User: The target is an OmpA-like domain-containing protein from Burkholderiaceae: MLKFILALSLLGSNPVFACIASENFDIYFSRDSSHISNAEIVRIAKWTADQKLNYANHLTKETTLISGHAEESEPRALTLAQSRLQTAYALLEQLGFLRGTIKKSARVYSHGDVDNGRRVEISFLPDCPNKCCDGK
The starting design is a 68-residue minibinder: SAAEEFEALYEKVEKTRSPKLREYVERYYRVLRSRLNLERSSSGGDDDSDEAYRALYEILKDLYERDN

Backbone model:
């Protein structure tokens, strides 16, 4: 029965390389605004370029989830979340980032539900031919 | 200046004759110039203009090096 210690160490020796479920990015906004600042535009441009380079060979079935967010305390919060979504969607489309399946949503959060509810959340799920992306 | 560095690197890209690289760079340049109100000729001196050209340079450099 002393061999169980060796079996436990084998469980800890799994390969370091793990499949990536998604690449995530947040676009931040000023309170009561759906305008993407110049600093955020630069950040988005760098991130999208990096994803397109890293996953250049994994493009036919990718999915992009885009969630517009607003805080409950912001006036017309749901409309604001939708405006943030639309502004971010337009920019991503202009950069040629949006391919495959696109899923859009807009949500309003109470304070404390999220770290910063004034954002657009992007989750990019590349299509990997071997079910793991080697680009990392 | 950042604009001069970007333009020098952009000229190298033009000489590579890589249609994929040029198309990709042209799209990002067009979008960023339009969204950030960059002038066609470099006018230097504005912090926002310098930062925008730094970003374009970094994107272009990364694309150029990965497309070797």
């Amino acid at each position: 029965m002393l061999k169980f210690i060796l079996a436990l160490s084998l469980l800890g020796s799994n390969p370091v390389f793990a499949c990536i479920a998604s690449e995530n990015f947040d676009i931040y906004f000023s309170r009561d605004s759906s305008h993407i600042s110049n600093a955020e535009i630069v950040r988005i441009a760098k991130w999208t370029a990096d994803q397109k380079l890293n996953y250049a060979n994994h493009l036919t079935k990718e999915t992009t989830l885009i969630s517009g967010h607003a805080e409950e305390s912001e006036p017309r919060a749901l409309t604001l979340a939708q405006s943030r979504l639309q502004t971010a969607y337009a920019l991503l489309e202009q950069l040629g980032f949006l391919r495959g399946t696109i899923k859009k949503s807009a949500r309003v959060y109470s304070h404390g539900d999220v770290d910063n509810g004034r954002r657009v959340e992007i989750s990019f799920l590349p299509d990997c031919p071997n079910k793991c992306c080697d680009g990392k | 200046s950042a604009a001069e560095e970007f333009e020098a690197l952009y000229e190298k890209v033009e000489k590579t004759r890589s249609p994929k690289l040029r198309e990709y760079v042209e799209r990002y340049y067009r979008v960023l110039r339009s969204r950030l109100n960059l002038e066609r000729s470099s006018s230097g001196g504005d912090d926002d203009s310098d930062e925008a050209y730094r970003a374009l340079y970094e994107i272009l450099k990364d694309l150029y090096e990965r497309d070797n």
Where do they meet?

Model: Binder helices 2 and 3 lie against a mostly helical site. The target offers nonpolar I41, V42, A45, A49, L53, L91 and L95, alongside polar N38, T48 and Q94 and charged K46, D50 and K52. Every structure and outcome here is a computed prediction, not a laboratory measurement.

User: The starting design is the current lead. Tell me whether editing it with L32I and A55D affects binding.

Model: Binder L32 in helix 2 rests on target A45, and A55 in helix 3 on target V42. The pair seems to matter: predicted binding weakens greatly. No reliable pose emerges. A branch near the backbone or a charge beside valine may fit poorly, but neither edit is isolated.

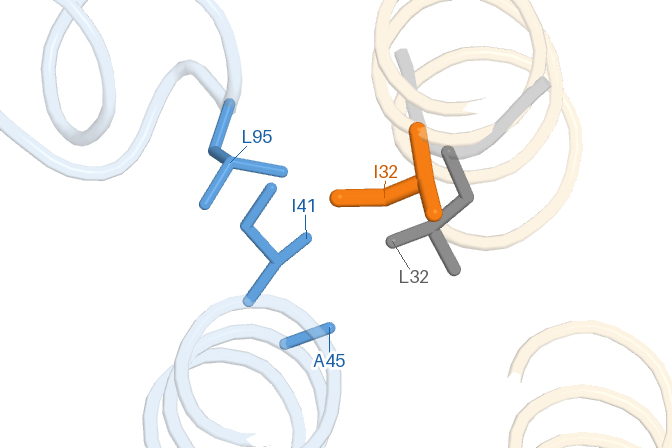
L32I near target I41, A45 and L95, with the old side chain gray, the new one orange and target residues blue. These views use one predicted model apiece and draw its polar contacts as dashes; the discussion ignores those that don't recur across predictions.

User: I only have budget for candidates expected to improve binding. Does R27F with A55I and D62W qualify?

Model: Binder R27 touches target L95 and G96, A55 meets target V42, and D62 sits near the like charge of target D50. It doesn't qualify; predicted binding drops sharply. The binder's placement becomes uncertain, perhaps because these bulky hydrophobic groups cannot all fit.

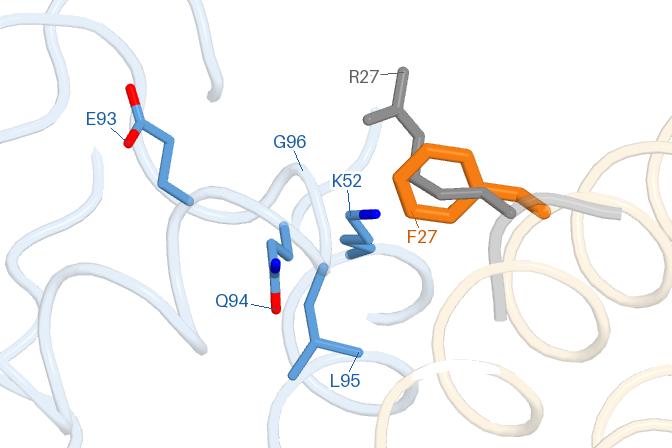
R27F beside target K52, Q94, L95 and G96.

User: Is the Y24D candidate predicted to bind more tightly than the current lead?

Model: Binder Y24, in helix 2, leans against target K52. Yes, modelled binding is tighter, so Y24D is kept. D24 forms a salt bridge with that lysine. Pairing opposite charges probably explains the gain, even though binder R66 loses its salt bridge to target D50 and hydrogen bond to target N54.

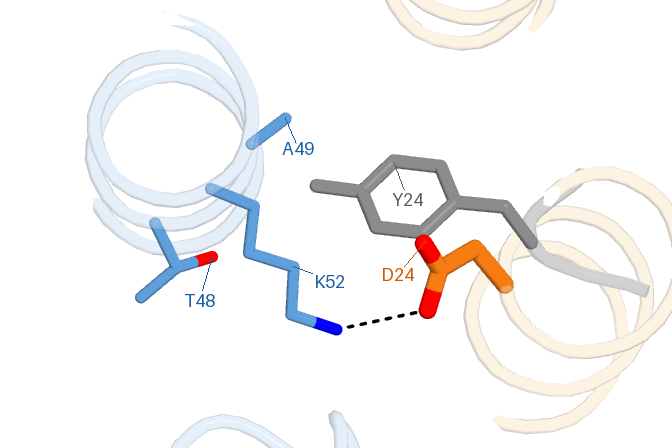
Y24D with target T48, A49 and K52.

User: Is predicted binding better with D24Y and Y28K?

Model: Binder D24 pairs with target K52. Binder Y28 covers target A45, A49, K52 and L95, and hydrogen-bonds to target T48 and the A49 backbone. No, the prediction is much worse, with no dependable pose. Removing both the bridging acid and a well-connected ring plausibly costs too much.

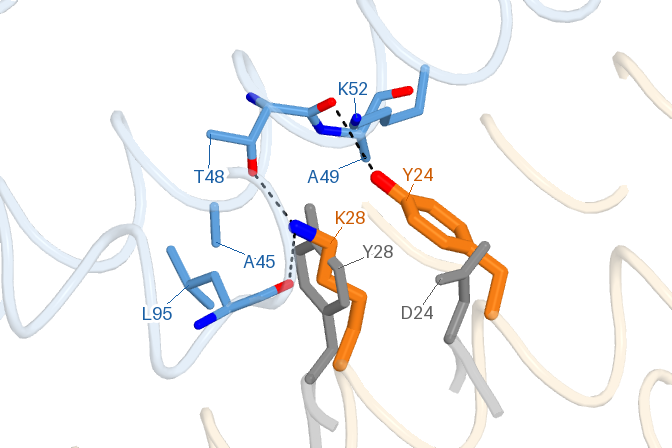
Y28K and D24Y with target A45, T48, A49, K52 and L95.

User: Classify the predicted effect of V31Y plus R66Q on affinity: enhancing, neutral or detrimental?

Model: Binder V31 contacts target Q94 and L95, while R66 lies on target L53. The predicted effect is strongly detrimental, and no clear arrangement results. Tyrosine may crowd valine's space, though the shorter, uncharged glutamine could also contribute.

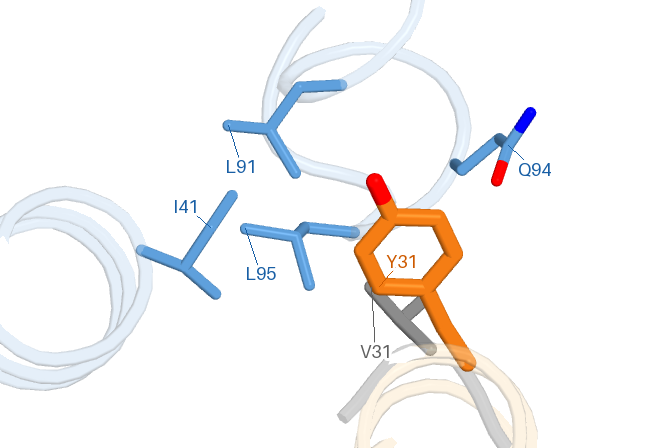
V31Y near target I41, L91, Q94 and L95.

User: Tell me whether L32Q affects binding.

Model: Binder L32 sits against target A45. It seems to: computed binding weakens severely, leaving no trustworthy pose. This single edit suggests that a polar amide is a poor substitute for leucine beside alanine's methyl group.

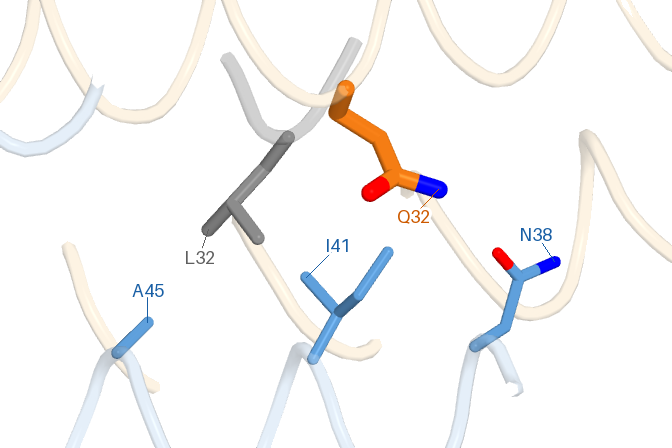
L32Q with target N38, I41 and A45.

User: Does L63M qualify for my budget?

Model: Binder L63, in helix 3, touches target L53. It qualifies; predicted binding goes up, and the edit joins the current lead. M63 contacts target A49 instead, and binder R66 regains its links to target D50 and N54. Flexible methionine may let this end of the helix settle better.

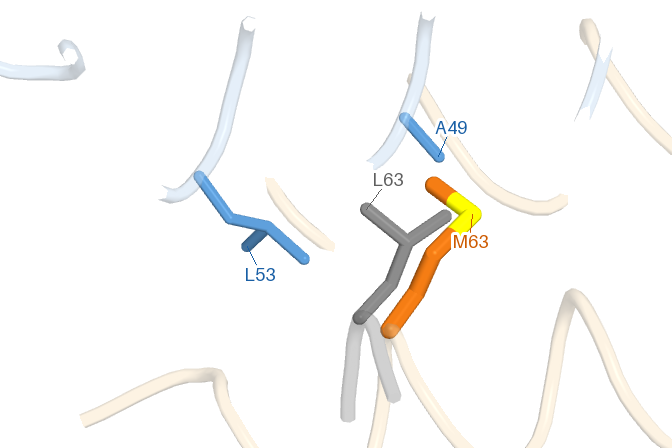
L63M beside target A49 and L53.

User: Is T16S with A52L expected to bind more tightly than the current lead?

Model: Neither binder T16, in a loop, nor A52, in helix 3, consistently touches the target. Yes, predicted binding is tighter, and both edits carry forward. The new residues also lack steady contacts, so contacts don't explain the gain.

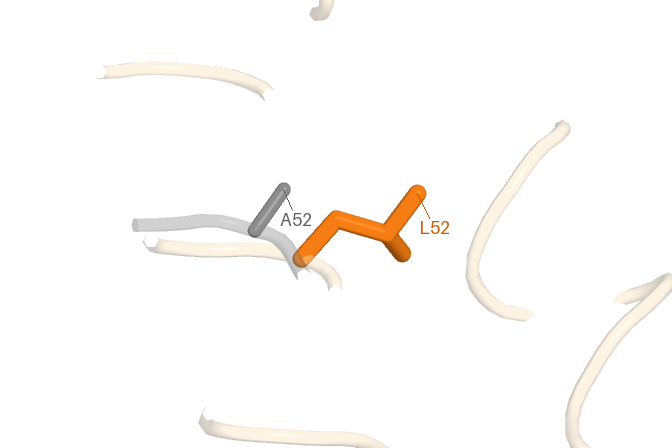
A52L, with no target residue close enough to draw.

User: Is modelled binding better with L32K, L36S and I59M?

Model: Binder L32 now only grazes target I41 and A45, L36 has no regular partner, and I59 rests on target A45 and K46. No, it is predicted to be far worse. No convincing pose forms. Lysine beside a nonpolar patch could repeat the trouble with L32Q, but the other edits may share responsibility.

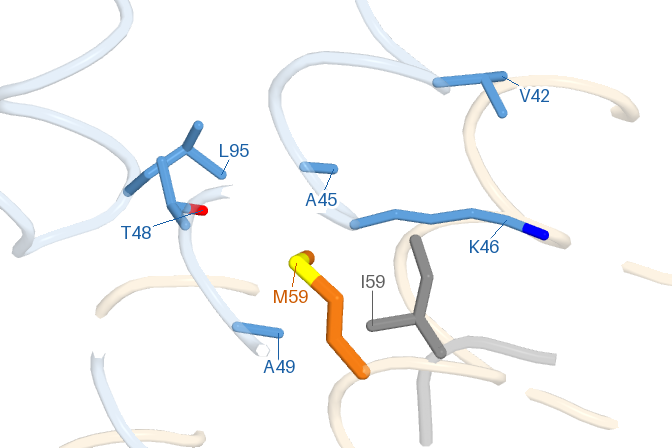
I59M near target V42, A45, K46 and A49.

User: How would you classify L38K plus L60I: enhancing, neutral or detrimental?

Model: Binder L38 in helix 2 and L60 in helix 3 make no lasting target contact. The pair is enhancing in the prediction, and both edits stay. Neither replacement engages the target, but binder E58 now lies against target K46, so the benefit may be indirect.

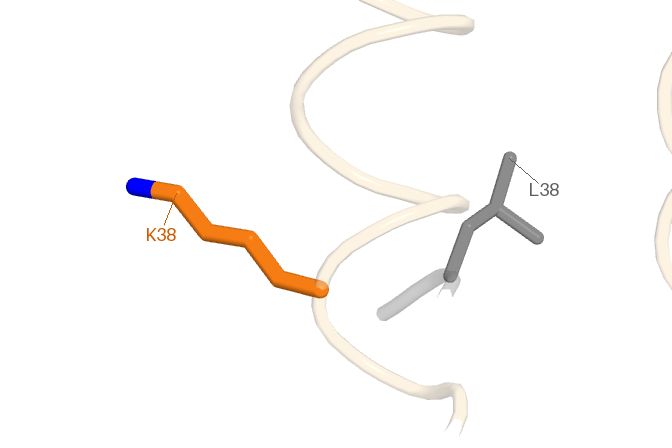
L38K, with no target residue in drawing range.

User: Tell me whether Y28L, E39T and A55I together affect binding.

Model: Binder Y28 spans target A45, A49 and L95 and hydrogen-bonds through its hydroxyl. Binder E39 hydrogen-bonds to target H35 and touches target N38, while A55 meets target V42. They seem to: predicted binding weakens drastically, and the pose is unresolved. Leucine cannot replace tyrosine's hydrogen bonds, one possible cause among several.

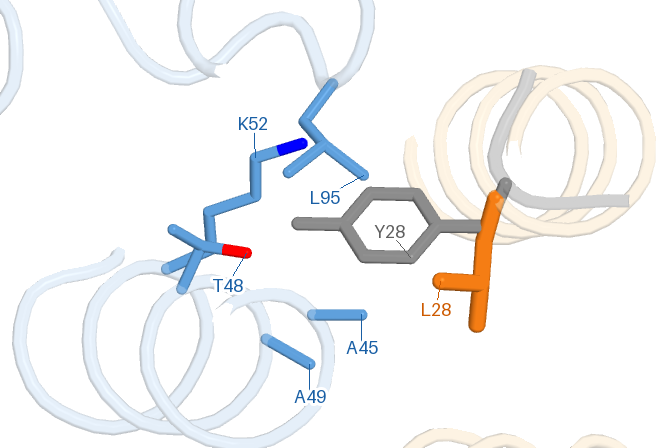
Y28L with target A45, T48, A49, K52 and L95.

User: Does E26L earn a place in my budget?

Model: Binder E26, in helix 2, has no stable target contact. It doesn't; predicted binding goes down. L26 finds no partner either, and binder E58 loses touch with target K46. Replacing a charge with a hydrophobic group might disturb the binder itself.

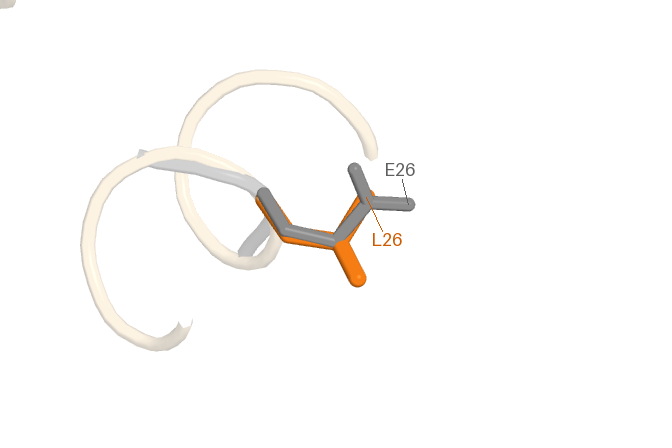
E26L, with no target residue near enough to show.

User: Is E39Y with I59M predicted to bind more tightly than the current lead?

Model: Binder E39 hydrogen-bonds to target H35 and contacts target N38; binder I59 meets target A45 and K46. No; modelled binding is much weaker. Y39 lies against target H35, N38 and I41 without the hydrogen bond, M59 keeps isoleucine's partners, and binder E58 leaves target K46. The lost hydrogen bond may matter, as may methionine's different shape.

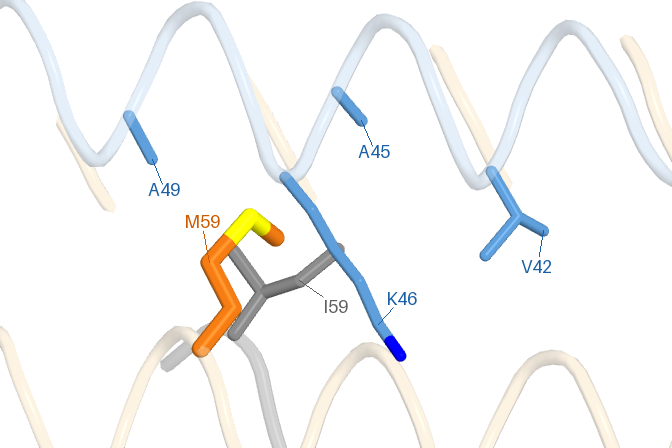
I59M beside target V42, A45, K46 and A49.

User: Is binding expected to be better with R27Y and Y28D?

Model: Binder R27 touches target Q94, L95 and G96, near the like charge of target K52. Binder Y28 bridges target A45, T48, A49 and L95. No, predicted binding is far worse. Y27 retains target L95 and G96, but D28 merely brushes L95, and binder L32, R35 and L36 also lose contacts. A short acid probably cannot fill the ring's place.

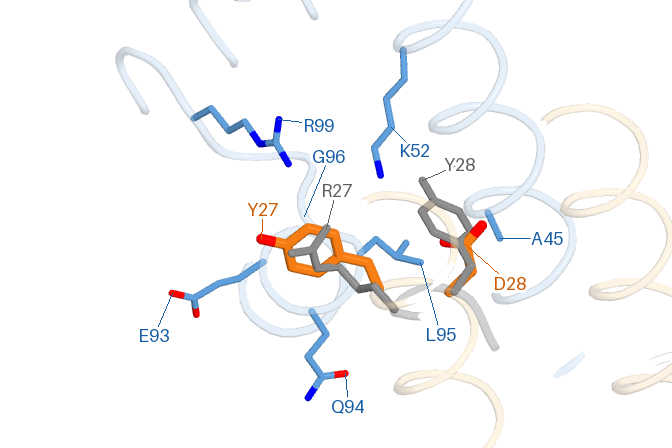
Y28D and R27Y with target A45, K52, Q94, L95 and G96.

User: Classify D48E: enhancing, neutral or detrimental?

Model: Binder D48, in helix 3, has no persistent target partner. The predicted effect is neutral, so the current lead stands. E48 keeps the charge and likewise has no partner, which probably explains why little changes.

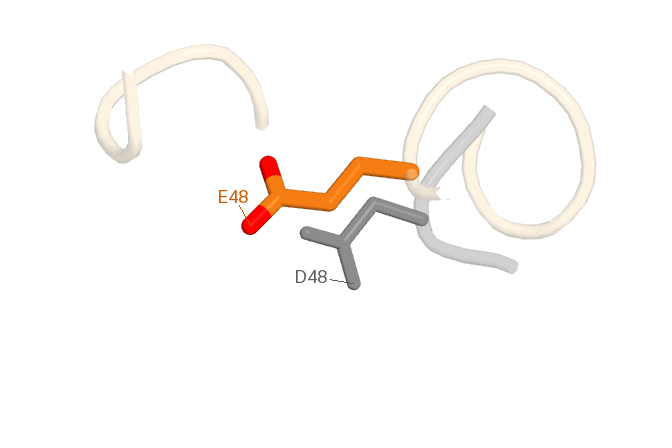
D48E, with no target residue close enough to appear.

User: Tell me whether R27Y with Y28L affects binding.

Model: Binder R27 lies along target Q94, L95 and G96, while Y28 packs and hydrogen-bonds around target T48 and A49. It seems to: computed binding weakens greatly, without a credible pose. Even a hydrophobic replacement may be inadequate at position 28, although R27Y clouds that inference.

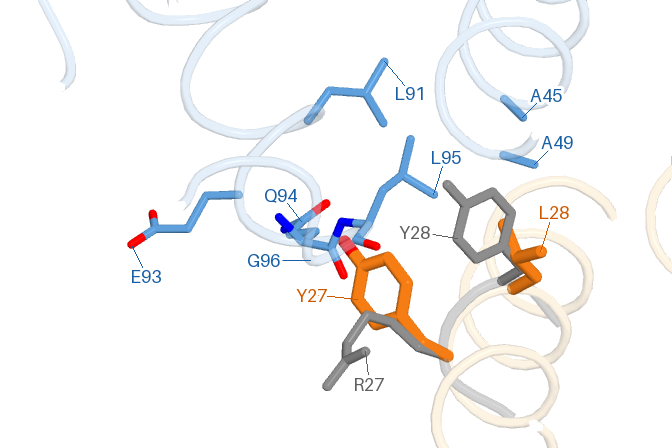
Y28L and R27Y laid onto the earlier design's pose, near target A45, A49, Q94 and L95.

User: On the same budget, does A55G qualify?

Model: Binder A55 rests its methyl group on target V42. It doesn't; predicted binding is flat, and the edit is not kept. G55 hardly reaches that valine, and the pose shifts. Binder V31 gains target L91, and binder R35 hydrogen-bonds to target H35 and the I36 backbone. Binder Y28 loses its hydrogen bonds, and R27 leaves target Q94. These changes may cancel out.

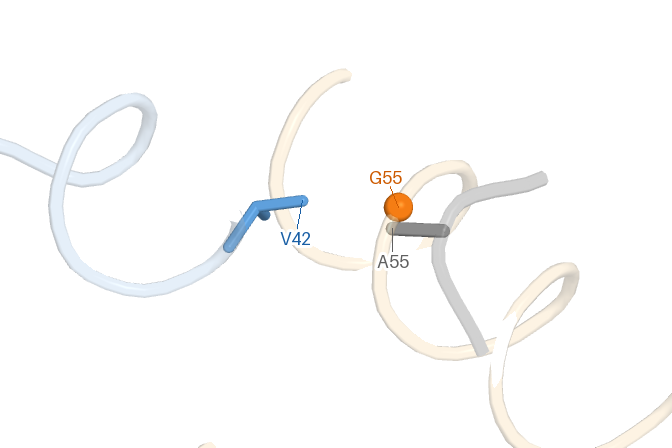
A55G beside target V42.

User: Is the candidate with R27L, A55G and L56F predicted to bind more tightly than the current lead?

Model: Binder R27 contacts target Q94, L95 and G96 near positive K52. Binder A55 touches target V42, and L56, in helix 3, has no steady partner. Yes, modelled binding is tighter, and all three edits stay.

L27 rests on target L95, G55 skims target V42, and F56 covers target I41, V42 and A45. As the pose shifts, binder V31 gains target L91 and L32 leaves target A45. Binder R35 trades target L91 and Q94 for hydrogen bonds to target H35 and the I36 backbone. Since A55G alone is neutral, the gain may come from the new ring, perhaps given room by glycine, or from relieving charge repulsion at position 27.

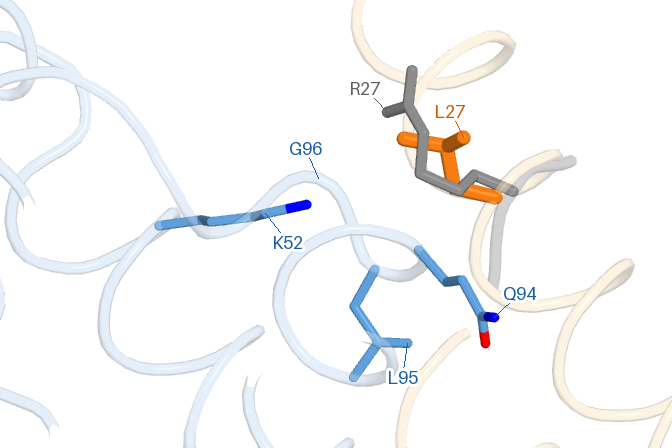
R27L with target K52, Q94, L95 and G96.

User: Which design is best overall?

Model: The current lead, predicted to bind far better than the start and with a confidently modelled interface, carries T16S, Y24D, R27L, L38K, A52L, A55G, L56F, L60I and L63M: SAAEEFEALYEKVEKSRSPKLREDVELYYRVLRSRLNKERSSSGGDDDSDELYRGFYEIIKDMYERDN

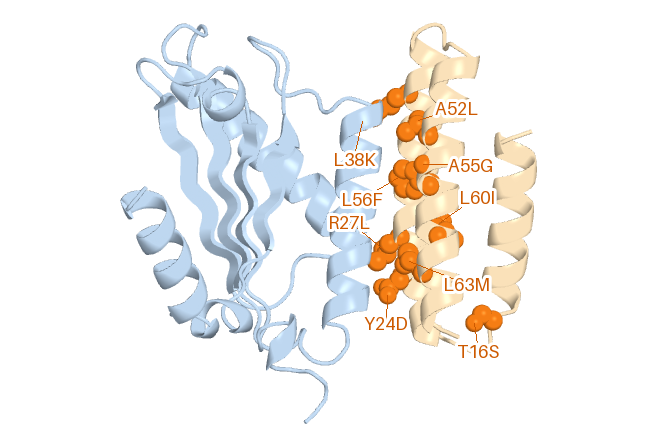
The final complex, with the target pale blue, the binder pale orange and side chains that differ from the start as orange spheres.

User: What does this target want from a binder?

Model: The predictions favor a nonpolar center with polar partners around it. On binder helix 2, that means tyrosine at 28 for packing and hydrogen bonding around target T48 and A49, with L27 and V31 against target L95. On helix 3, aromatic F56, aliphatic I59 and flexible M63 cover target I41, V42, A45 and A49.

At the edges, they favor an acid at binder 24 facing target K52, arginine at 66 facing target D50, and hydrogen-bonding side chains at 35 and 39 near target H35 and N38. Only Y24D and L63M show predicted gains in isolation.

The predictions argue against glutamine at binder 32 and leucine at 26. Less certainly, because those edits come in combinations, they also disfavor replacing binder Y28, enlarging V31 or putting anything bigger than alanine at 55.